The target is a bacterial PemK/MazF family toxin of a type II toxin-antitoxin system.

Target sequence: MNRGEVWWAQLPGLKGRRPVLLLTRTAVIGYRTSVTVAPLTRTIREIRSHVRLGANDGVPKESAVNLDDLQTIAKKRLVRHVTTLSRSRMQQVDEAIRFALALPPFQKDAP

Starting minibinder sequence: SREELEELEWEAYMALWVLMRDSELAEEIFRAIRESGKVLSAEEIARAVAPYVKEENEEFLSLAAEILAEYMRVRAEVEREEAERR

Predicted structure:
Amino acid sequence: MNRGEVWWAQLPGLKGRRPVLLLTRTAVIGYRTSVTVAPLTRTIREIRSHVRLGANDGVPKESAVNLDDLQTIAKKRLVRHVTTLSRSRMQQVDEAIRFALALPPFQKDAP
Amino acid sequence: SREELEELEWEAYMALWVLMRDSELAEEIFRAIRESGKVLSAEEIARAVAPYVKEENEEFLSLAAEILAEYMRVRAEVEREEAERR
């Protein structure tokens, strides 16, 4: 179980059962009972806090990761591995997280 | 509602695809379900698909069967409601 994996989850409440993207840093996942995730949604929007996924990502229906909706859930709620996102896709996810949380962009030349 | 049905359809297709790990088989099964109009229990669905499942994950098989059963039930309800309004 690593950061960047998409898993089927049983989320709390009636919003229930959908793939989620695992965001907790890999080094600590084994030691924790909870993880931070973002849900996939069928609603496709042209906004910077969403990342669109498709067949090339291992997601057979058009979907988006919603980084405005970060959740902490028990690891046991992750039922089945679906796919693992590429490094390139995870770079897009990282930028979407920075936007969603109003964080400064990554800067290579920081003083 | 129609929105609820569309959400369930997306969930059902995704779950079936993950369950089968065979895109042609998943498409064929899902098309058959859509065309039949049948309403099956989760147990009936699980039993029917179990021979075709490539890996053992009883928890996910149960979850996928529940999603498919709910899709079938809600589809029947929405279609009945739309027919009654005409």
């Amino acid at each position: 179980m690593n950061r960047g994996e998409v898993w089927w989850a049983q989320l709390p409440g009636l919003k229930g059962r959908r793939p989620v993207l695992l965001l907790t840093r890999t080094a600590v996942i084994g030691y924790r009972t909870s993880v931070t995730v973002a849900p996939l949604t069928r609603t496709i929007r042209e906004i910077r806090s969403h990342v669109r996924l498709g067949a090339n990502d291992g997601v057979p229906k058009e979907s988006a990761v919603n980084l405005d909706d970060l959740q902490t859930i028990a690891k046991k709620r992750l039922v089945r591995h679906v796919t693992t996102l590429s490094r390139s896709r995870m770079q897009q996810v990282d930028e979407a997280i920075r936007f969603a949380l109003a964080l400064p962009p990554f800067q290579k030349d920081a003083p | 509602s129609r929105e609820e049905l569309e959400e369930l359809e997306w969930e059902a297709y995704m779950a079936l695809w993950v369950l089968m790990r065979d895109s042609e088989l998943a498409e064929e099964i899902f098309r058959a379900i859509r065309e039949s109009g049948k309403v099956l229990s989760a147990e009936e669905i699980a039993r029917a698909v179990a021979p075709y499942v490539k890996e053992e994950n009883e928890e996910f098989l149960s979850l996928a069967a529940e999603i498919l059963a709910e899709y079938m039930r809600v589809r029947a309800e929405v279609e009945r409601e739309e027919a009654e309004r005409r």

Every structure and binding outcome here is a computed prediction rather than a measurement.

## Trial 1: V18T

V18, in the binder's first helix, rests against target R80 and V82. Does V18T gain or lose predicted affinity relative to the starting design?

It gains. T18 leaves V82 but touches target W8 and hydrogen-bonds to it, so the benefit probably comes from adding a hydroxyl while keeping valine's shape. This variant becomes the working design.

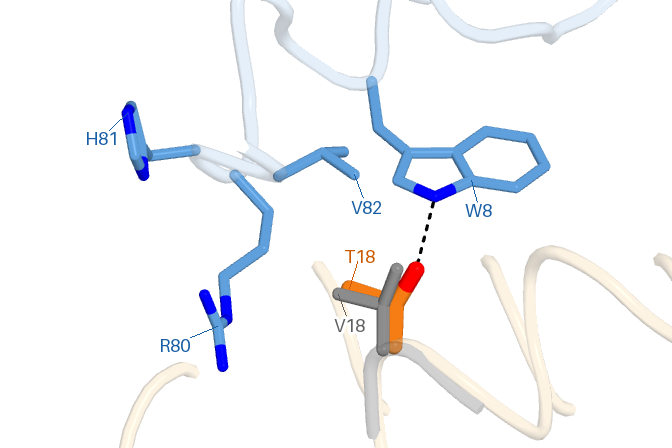
V18T beside target W8, R80, H81 and V82, with the old side chain gray, the new one orange and target residues blue. In every panel, a dashed line is a polar contact in that particular model; only those that persist from model to model count as bonds in the text.

## Trial 2: W10F

Binder W10, in helix 1, touches target R18, P19, L40, T41 and R42 and hydrogen-bonds to S63. Is W10F likely to gain or lose affinity?

It is predicted to lose affinity and is dropped. F10 reaches only target T41, R42 and S63. Its ring cannot donate the hydrogen bond, which may explain the loss.

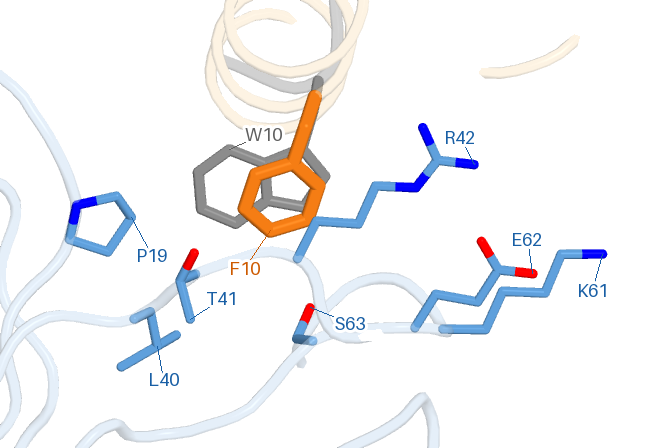
W10F near target P19, L40, T41, R42 and S63.

## Trial 3: W17I+N57Q

Binder W17, in helix 1, lies against target P60, while binder loop residue N57 hydrogen-bonds to the backbone of target V79. Is it true that W17I+N57Q weakens binding?

True, predicted binding weakens, and neither is kept. I17 touches target V59 and P60, and Q57 hydrogen-bonds to target R80 instead. Either the lost ring or the shifted bond could be responsible.

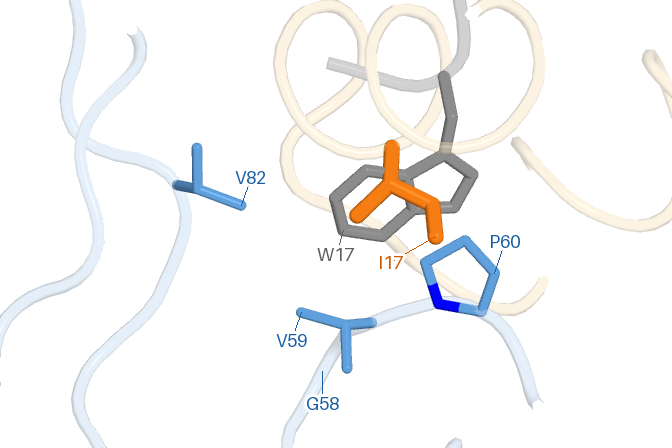
W17I near target G58, V59, P60 and V82.

## Trial 4: E3Y+A15M

In binder helix 1, E3 grazes target R42 and A15 sits against target W8. Is the effect of E3Y+A15M on affinity positive, negative or null?

The predicted effect is strongly negative, and both are discarded. Y3 remains peripheral and M15 still meets W8, but binder R21 loses its hydrogen bonds to the backbone of target H81 and V82. Methionine's bulk may displace the helix, though this trial cannot separate the substitutions.

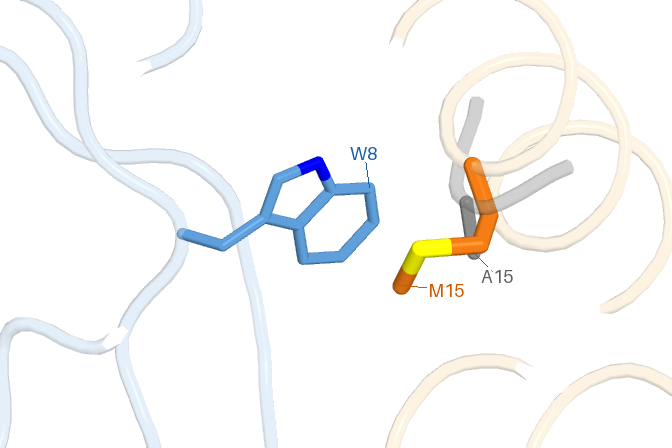
A15M beside target W8.

## Trial 5: L63F

Binder L63, in helix 4, contacts target Q10 and R17. Does L63F make the association less stable?

No, modelled stability is about the same, and leucine stays. F63 touches target W8, R17 and V79, but losses elsewhere, including binder E55's salt bridge to target R80, may offset the new packing.

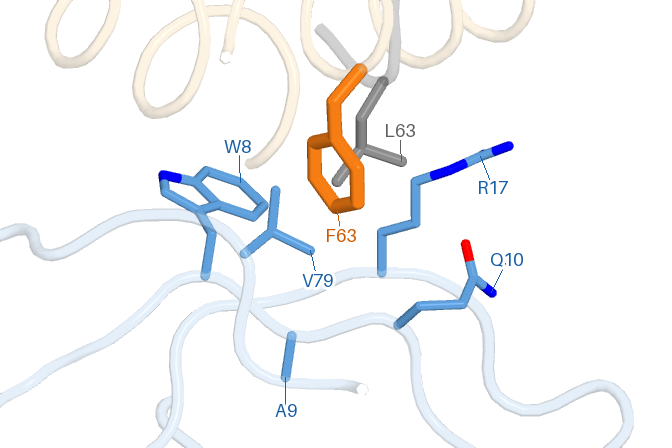
L63F among target W8, A9, Q10, R17 and V79.

## Trial 6: A15F+W17S

Binder A15 and W17 rest on target W8 and P60, respectively. Does A15F+W17S strengthen or weaken the complex?

It greatly weakens the predicted complex and is dropped. The binder cannot be placed reliably, so its contacts are unknown. Crowding at W8 and lost packing at P60 are both plausible causes.

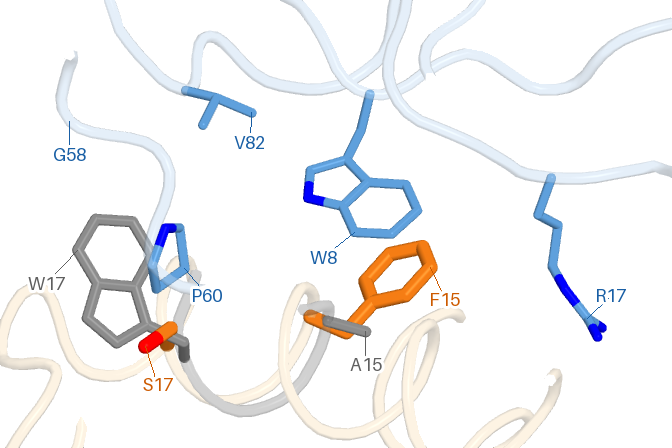
A15F+W17S near target W8, R17, G58, P60 and V82.

## Trial 7: W10Q+L63E

Binder W10 covers the target patch around L40 and S63, while binder L63 meets target Q10 and R17. Does W10Q+L63E gain or lose affinity against the working design?

It loses a great deal of predicted affinity and is set aside. No dependable binding arrangement emerges. Both substitutions remove nonpolar surface, and either could be costly.

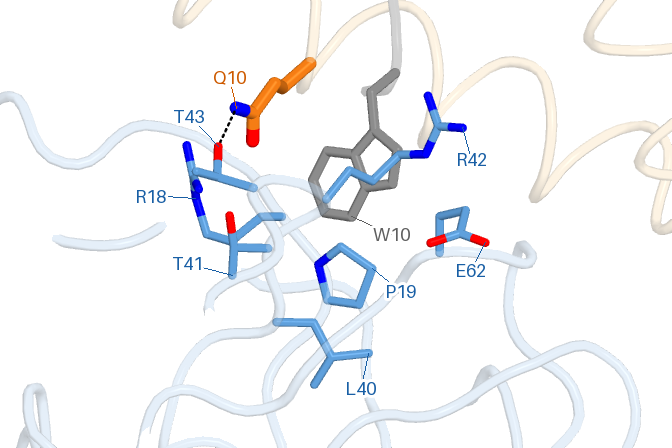
W10Q near target R18, P19, L40, T41 and R42.

## Trial 8: E6F

Binder E6, in helix 1, forms a salt bridge with target R42. Is E6F likely to gain or lose affinity?

Likely neither: computed affinity holds, and E6 stays. F6 lies against R42 and makes a hydrogen bond to it involving the backbone, perhaps compensating for the lost charge pair.

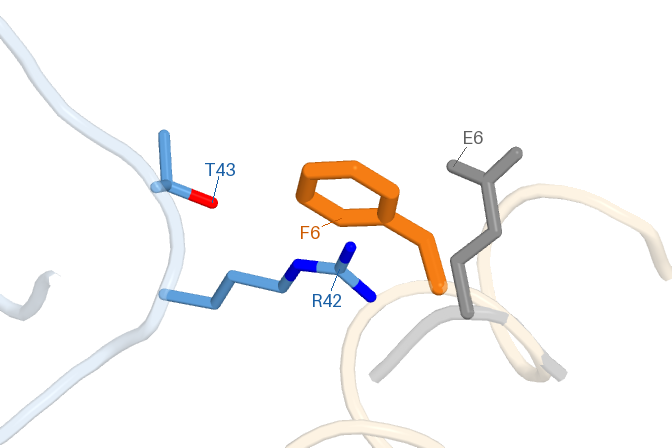
E6F beside target R42 and T43.

## Trial 9: L63E

Binder L63 offers a nonpolar surface to target Q10 and R17. Is it true that L63E alone weakens binding?

True, predicted binding is far weaker, and it is rejected. E63 forms a salt bridge with R17 but leaves Q10, and binder E55, N57 and E59 lose contacts with target V79 or R80. A charge pair seems a poor replacement for hydrophobic packing here.

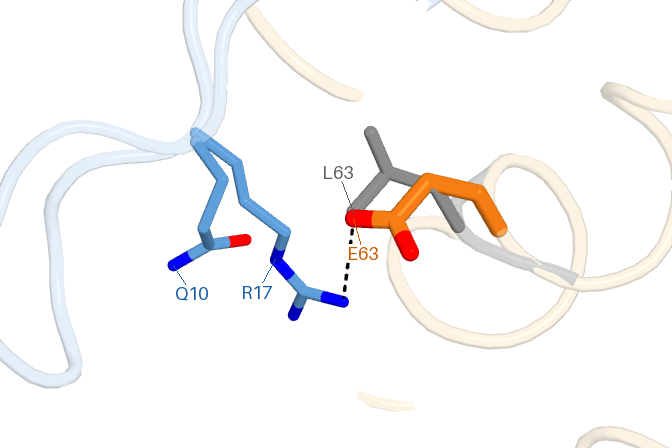
L63E beside target Q10 and R17.

## Trial 10: E7Y+N57L

Binder E7, in helix 1, forms salt bridges with target R18 and R42, and binder N57 bonds to target V79's backbone. Is the effect of E7Y+N57L positive, negative or null?

It is strongly negative for predicted affinity, and neither is kept. The binder's placement is too uncertain for contacts to explain this, though losing E7's charge or N57's amide could matter.

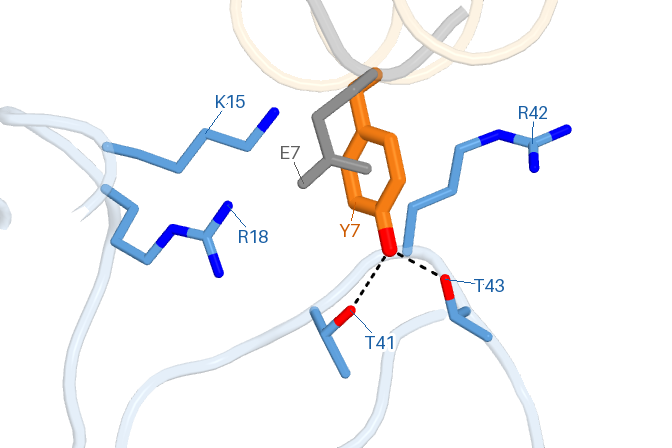
E7Y near target K15, R18, T41, R42 and T43.

## Trial 11: E11F+M14V

In binder helix 1, E11 forms a salt bridge with target R18, and M14 touches target W8, V59, P60 and K61. Does E11F+M14V make the association less stable?

Yes, the modelled association is less stable, and the pair is dropped. F11 meets target R18 and P19, V14 retains only W8 and P60, and binder W10 loses its hydrogen bond. Valine's shorter reach may contribute, but neither substitution is isolated.

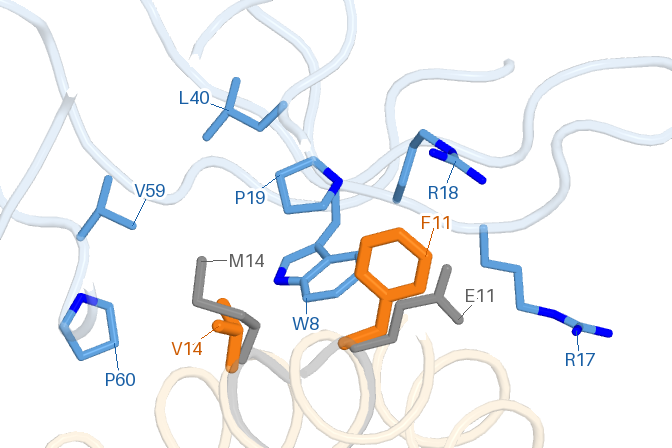
E11F+M14V near target W8, R18, P19, V59 and P60.

## Trial 12: A15L

Binder A15 presents just a methyl group to target W8. Does A15L strengthen or weaken the complex?

It sharply weakens the predicted complex, so alanine stays. L15 still touches W8, but neighboring contacts shift and binder R21 loses its bond to target H81. The position appears too tight for a large side chain, consistent with the pairs containing A15M and A15F.

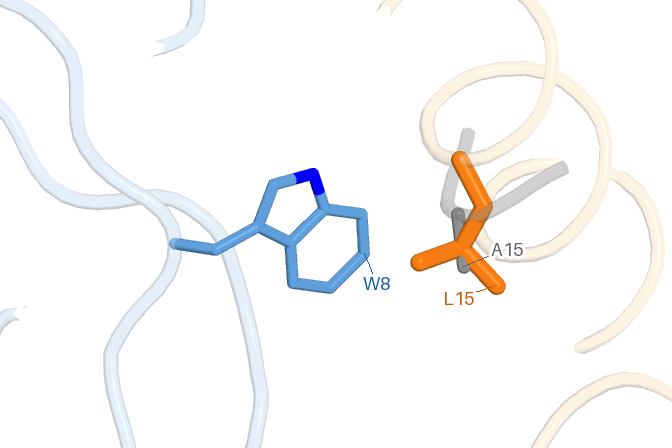
A15L beside target W8.

## Trial 13: E11L+L63F

Binder E11 pairs with target R18, and binder L63 touches target Q10 and R17. Does E11L+L63F gain or lose affinity?

It gains predicted affinity, and both substitutions join the working design. L11 contacts target W8 and R18, while F63 spreads across target W8, A9, Q10, R17 and V79. Since L63F alone changes little, E11L seems to matter, by itself or with F63, probably by extending nonpolar packing around W8.

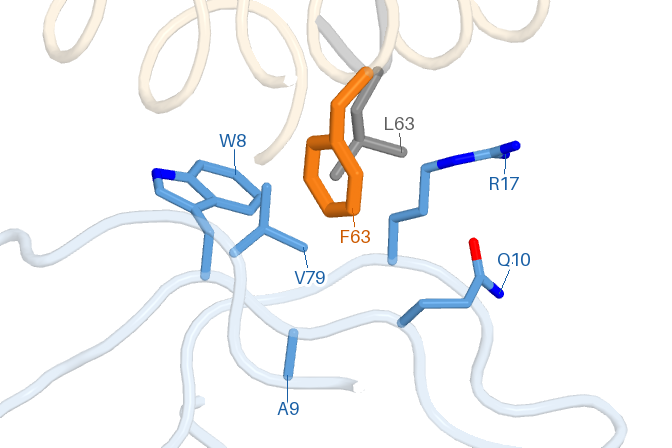
L63F among target W8, A9, Q10, R17 and V79.

## Trial 14: I33L

Binder I33, in helix 2, has no consistent contact with the target. Is I33L likely to gain or lose affinity?

Likely neither: affinity is expected to hold, and I33 stays. Leucine makes no lasting contact either, so this conservative swap probably leaves the interface alone.

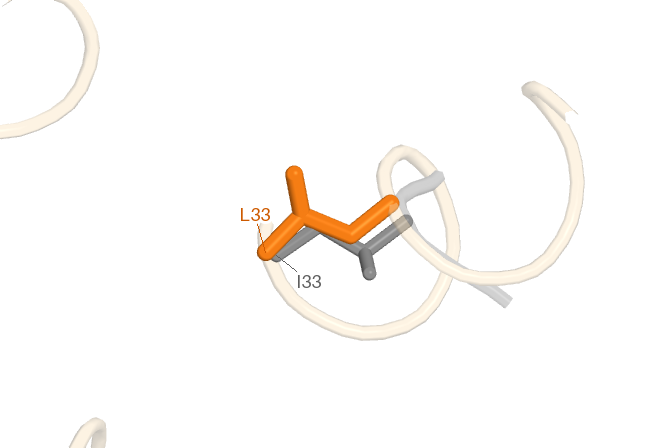
I33L, with no target residue close enough to draw.

## Trial 15: W10Y+E79L

Binder W10 now touches target L40, T41, R42, K61 and S63, hydrogen-bonding to the last. Binder E79, in helix 4, makes no persistent target contact. Is it true that W10Y+E79L weakens binding?

False, predicted binding barely shifts, and the working design is unchanged. L79 gains no lasting contact, while Y10 loses L40 but keeps the hydrogen bond. The contrast with W10F suggests that an aromatic ring bearing a donor suits this site.

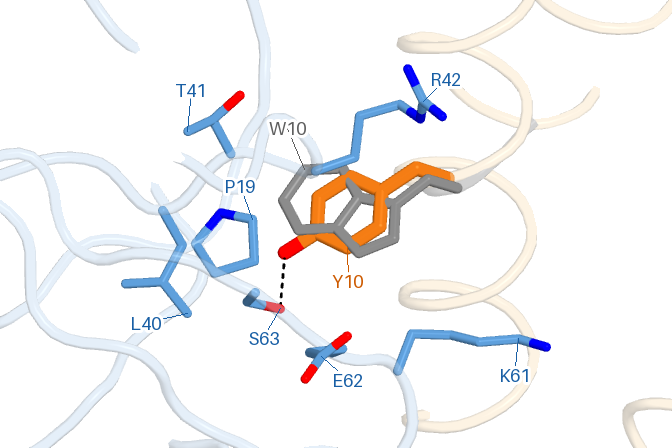
W10Y near target L40, T41, R42, K61 and S63.

## Trial 16: L11R+F63D

Binder L11 and F63 both touch target W8, and also reach target R18 and R17, respectively. Is the effect of L11R+F63D positive, negative or null?

It is negative for computed affinity, and neither is adopted. R11 bonds to R17's backbone but sits near the like charge of R18, and D63 forms a salt bridge with R17. Both leave W8, which probably outweighs the new bonds, though their separate costs are unknown.

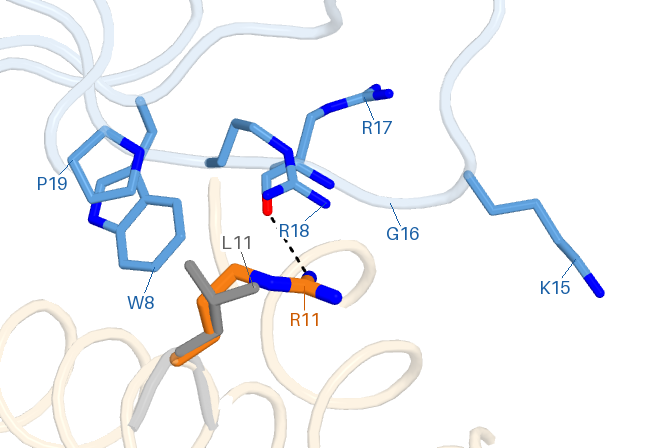
L11R near target W8, R17, R18 and P19.

## Trial 17: F60Y

Binder F60, in helix 4, nestles against target W8, V79 and R80. Does F60Y make the association less stable?

No, predicted stability is about the same, and F60 stays. Y60 touches the same residues, suggesting that the ring does the work and the hydroxyl is tolerated.

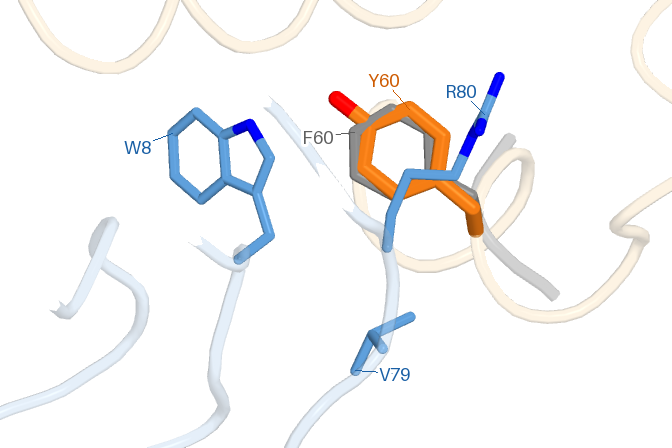
F60Y beside target W8, V79 and R80.

## What the target wants

The best design overall carries V18T+E11L+L63F and is predicted to bind far better than the start, with a confidently modelled interface.

Final sequence: SREELEELEWLAYMALWTLMRDSELAEEIFRAIRESGKVLSAEEIARAVAPYVKEENEEFLSFAAEILAEYMRVRAEVEREEAERR

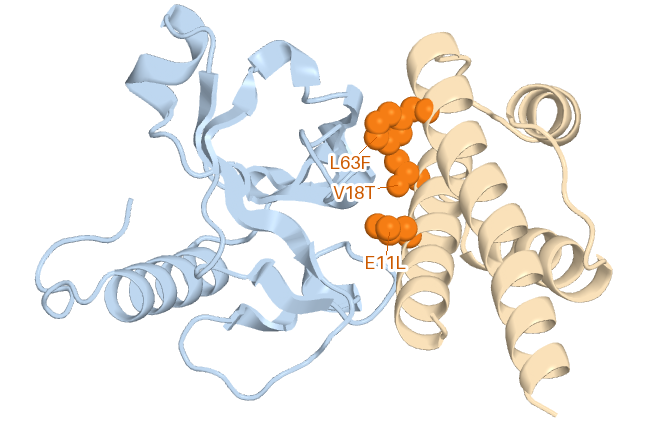
The final complex, with the target pale blue, the binder pale orange and the side chains from V18T+E11L+L63F as orange spheres.

The predictions favor surrounding target W8 with mostly nonpolar side chains from binder helices 1 and 4: L11, M14, A15, F60, F63 and I67. Within this cluster they favor a small residue at position 15, accept phenylalanine or tyrosine at 60, and reward a hydrogen-bonding threonine at 18. Binder position 10 appears to need an aromatic side chain that can hydrogen-bond to target S63.

Around the edges, binder Y13 and W17 cover target P60, binder E6 and E7 pair with target R42 and R18, and binder R21 bonds to the backbone of target H81 and V82. Of these, only E6 is varied alone, and phenylalanine serves about as well there.

The predictions disfavor bulk at binder position 15, a ring without a donor at 10, and an acidic residue at 63. Although target arginines lie close to W8, hydrophobic packing appears to suit that patch better than added salt bridges.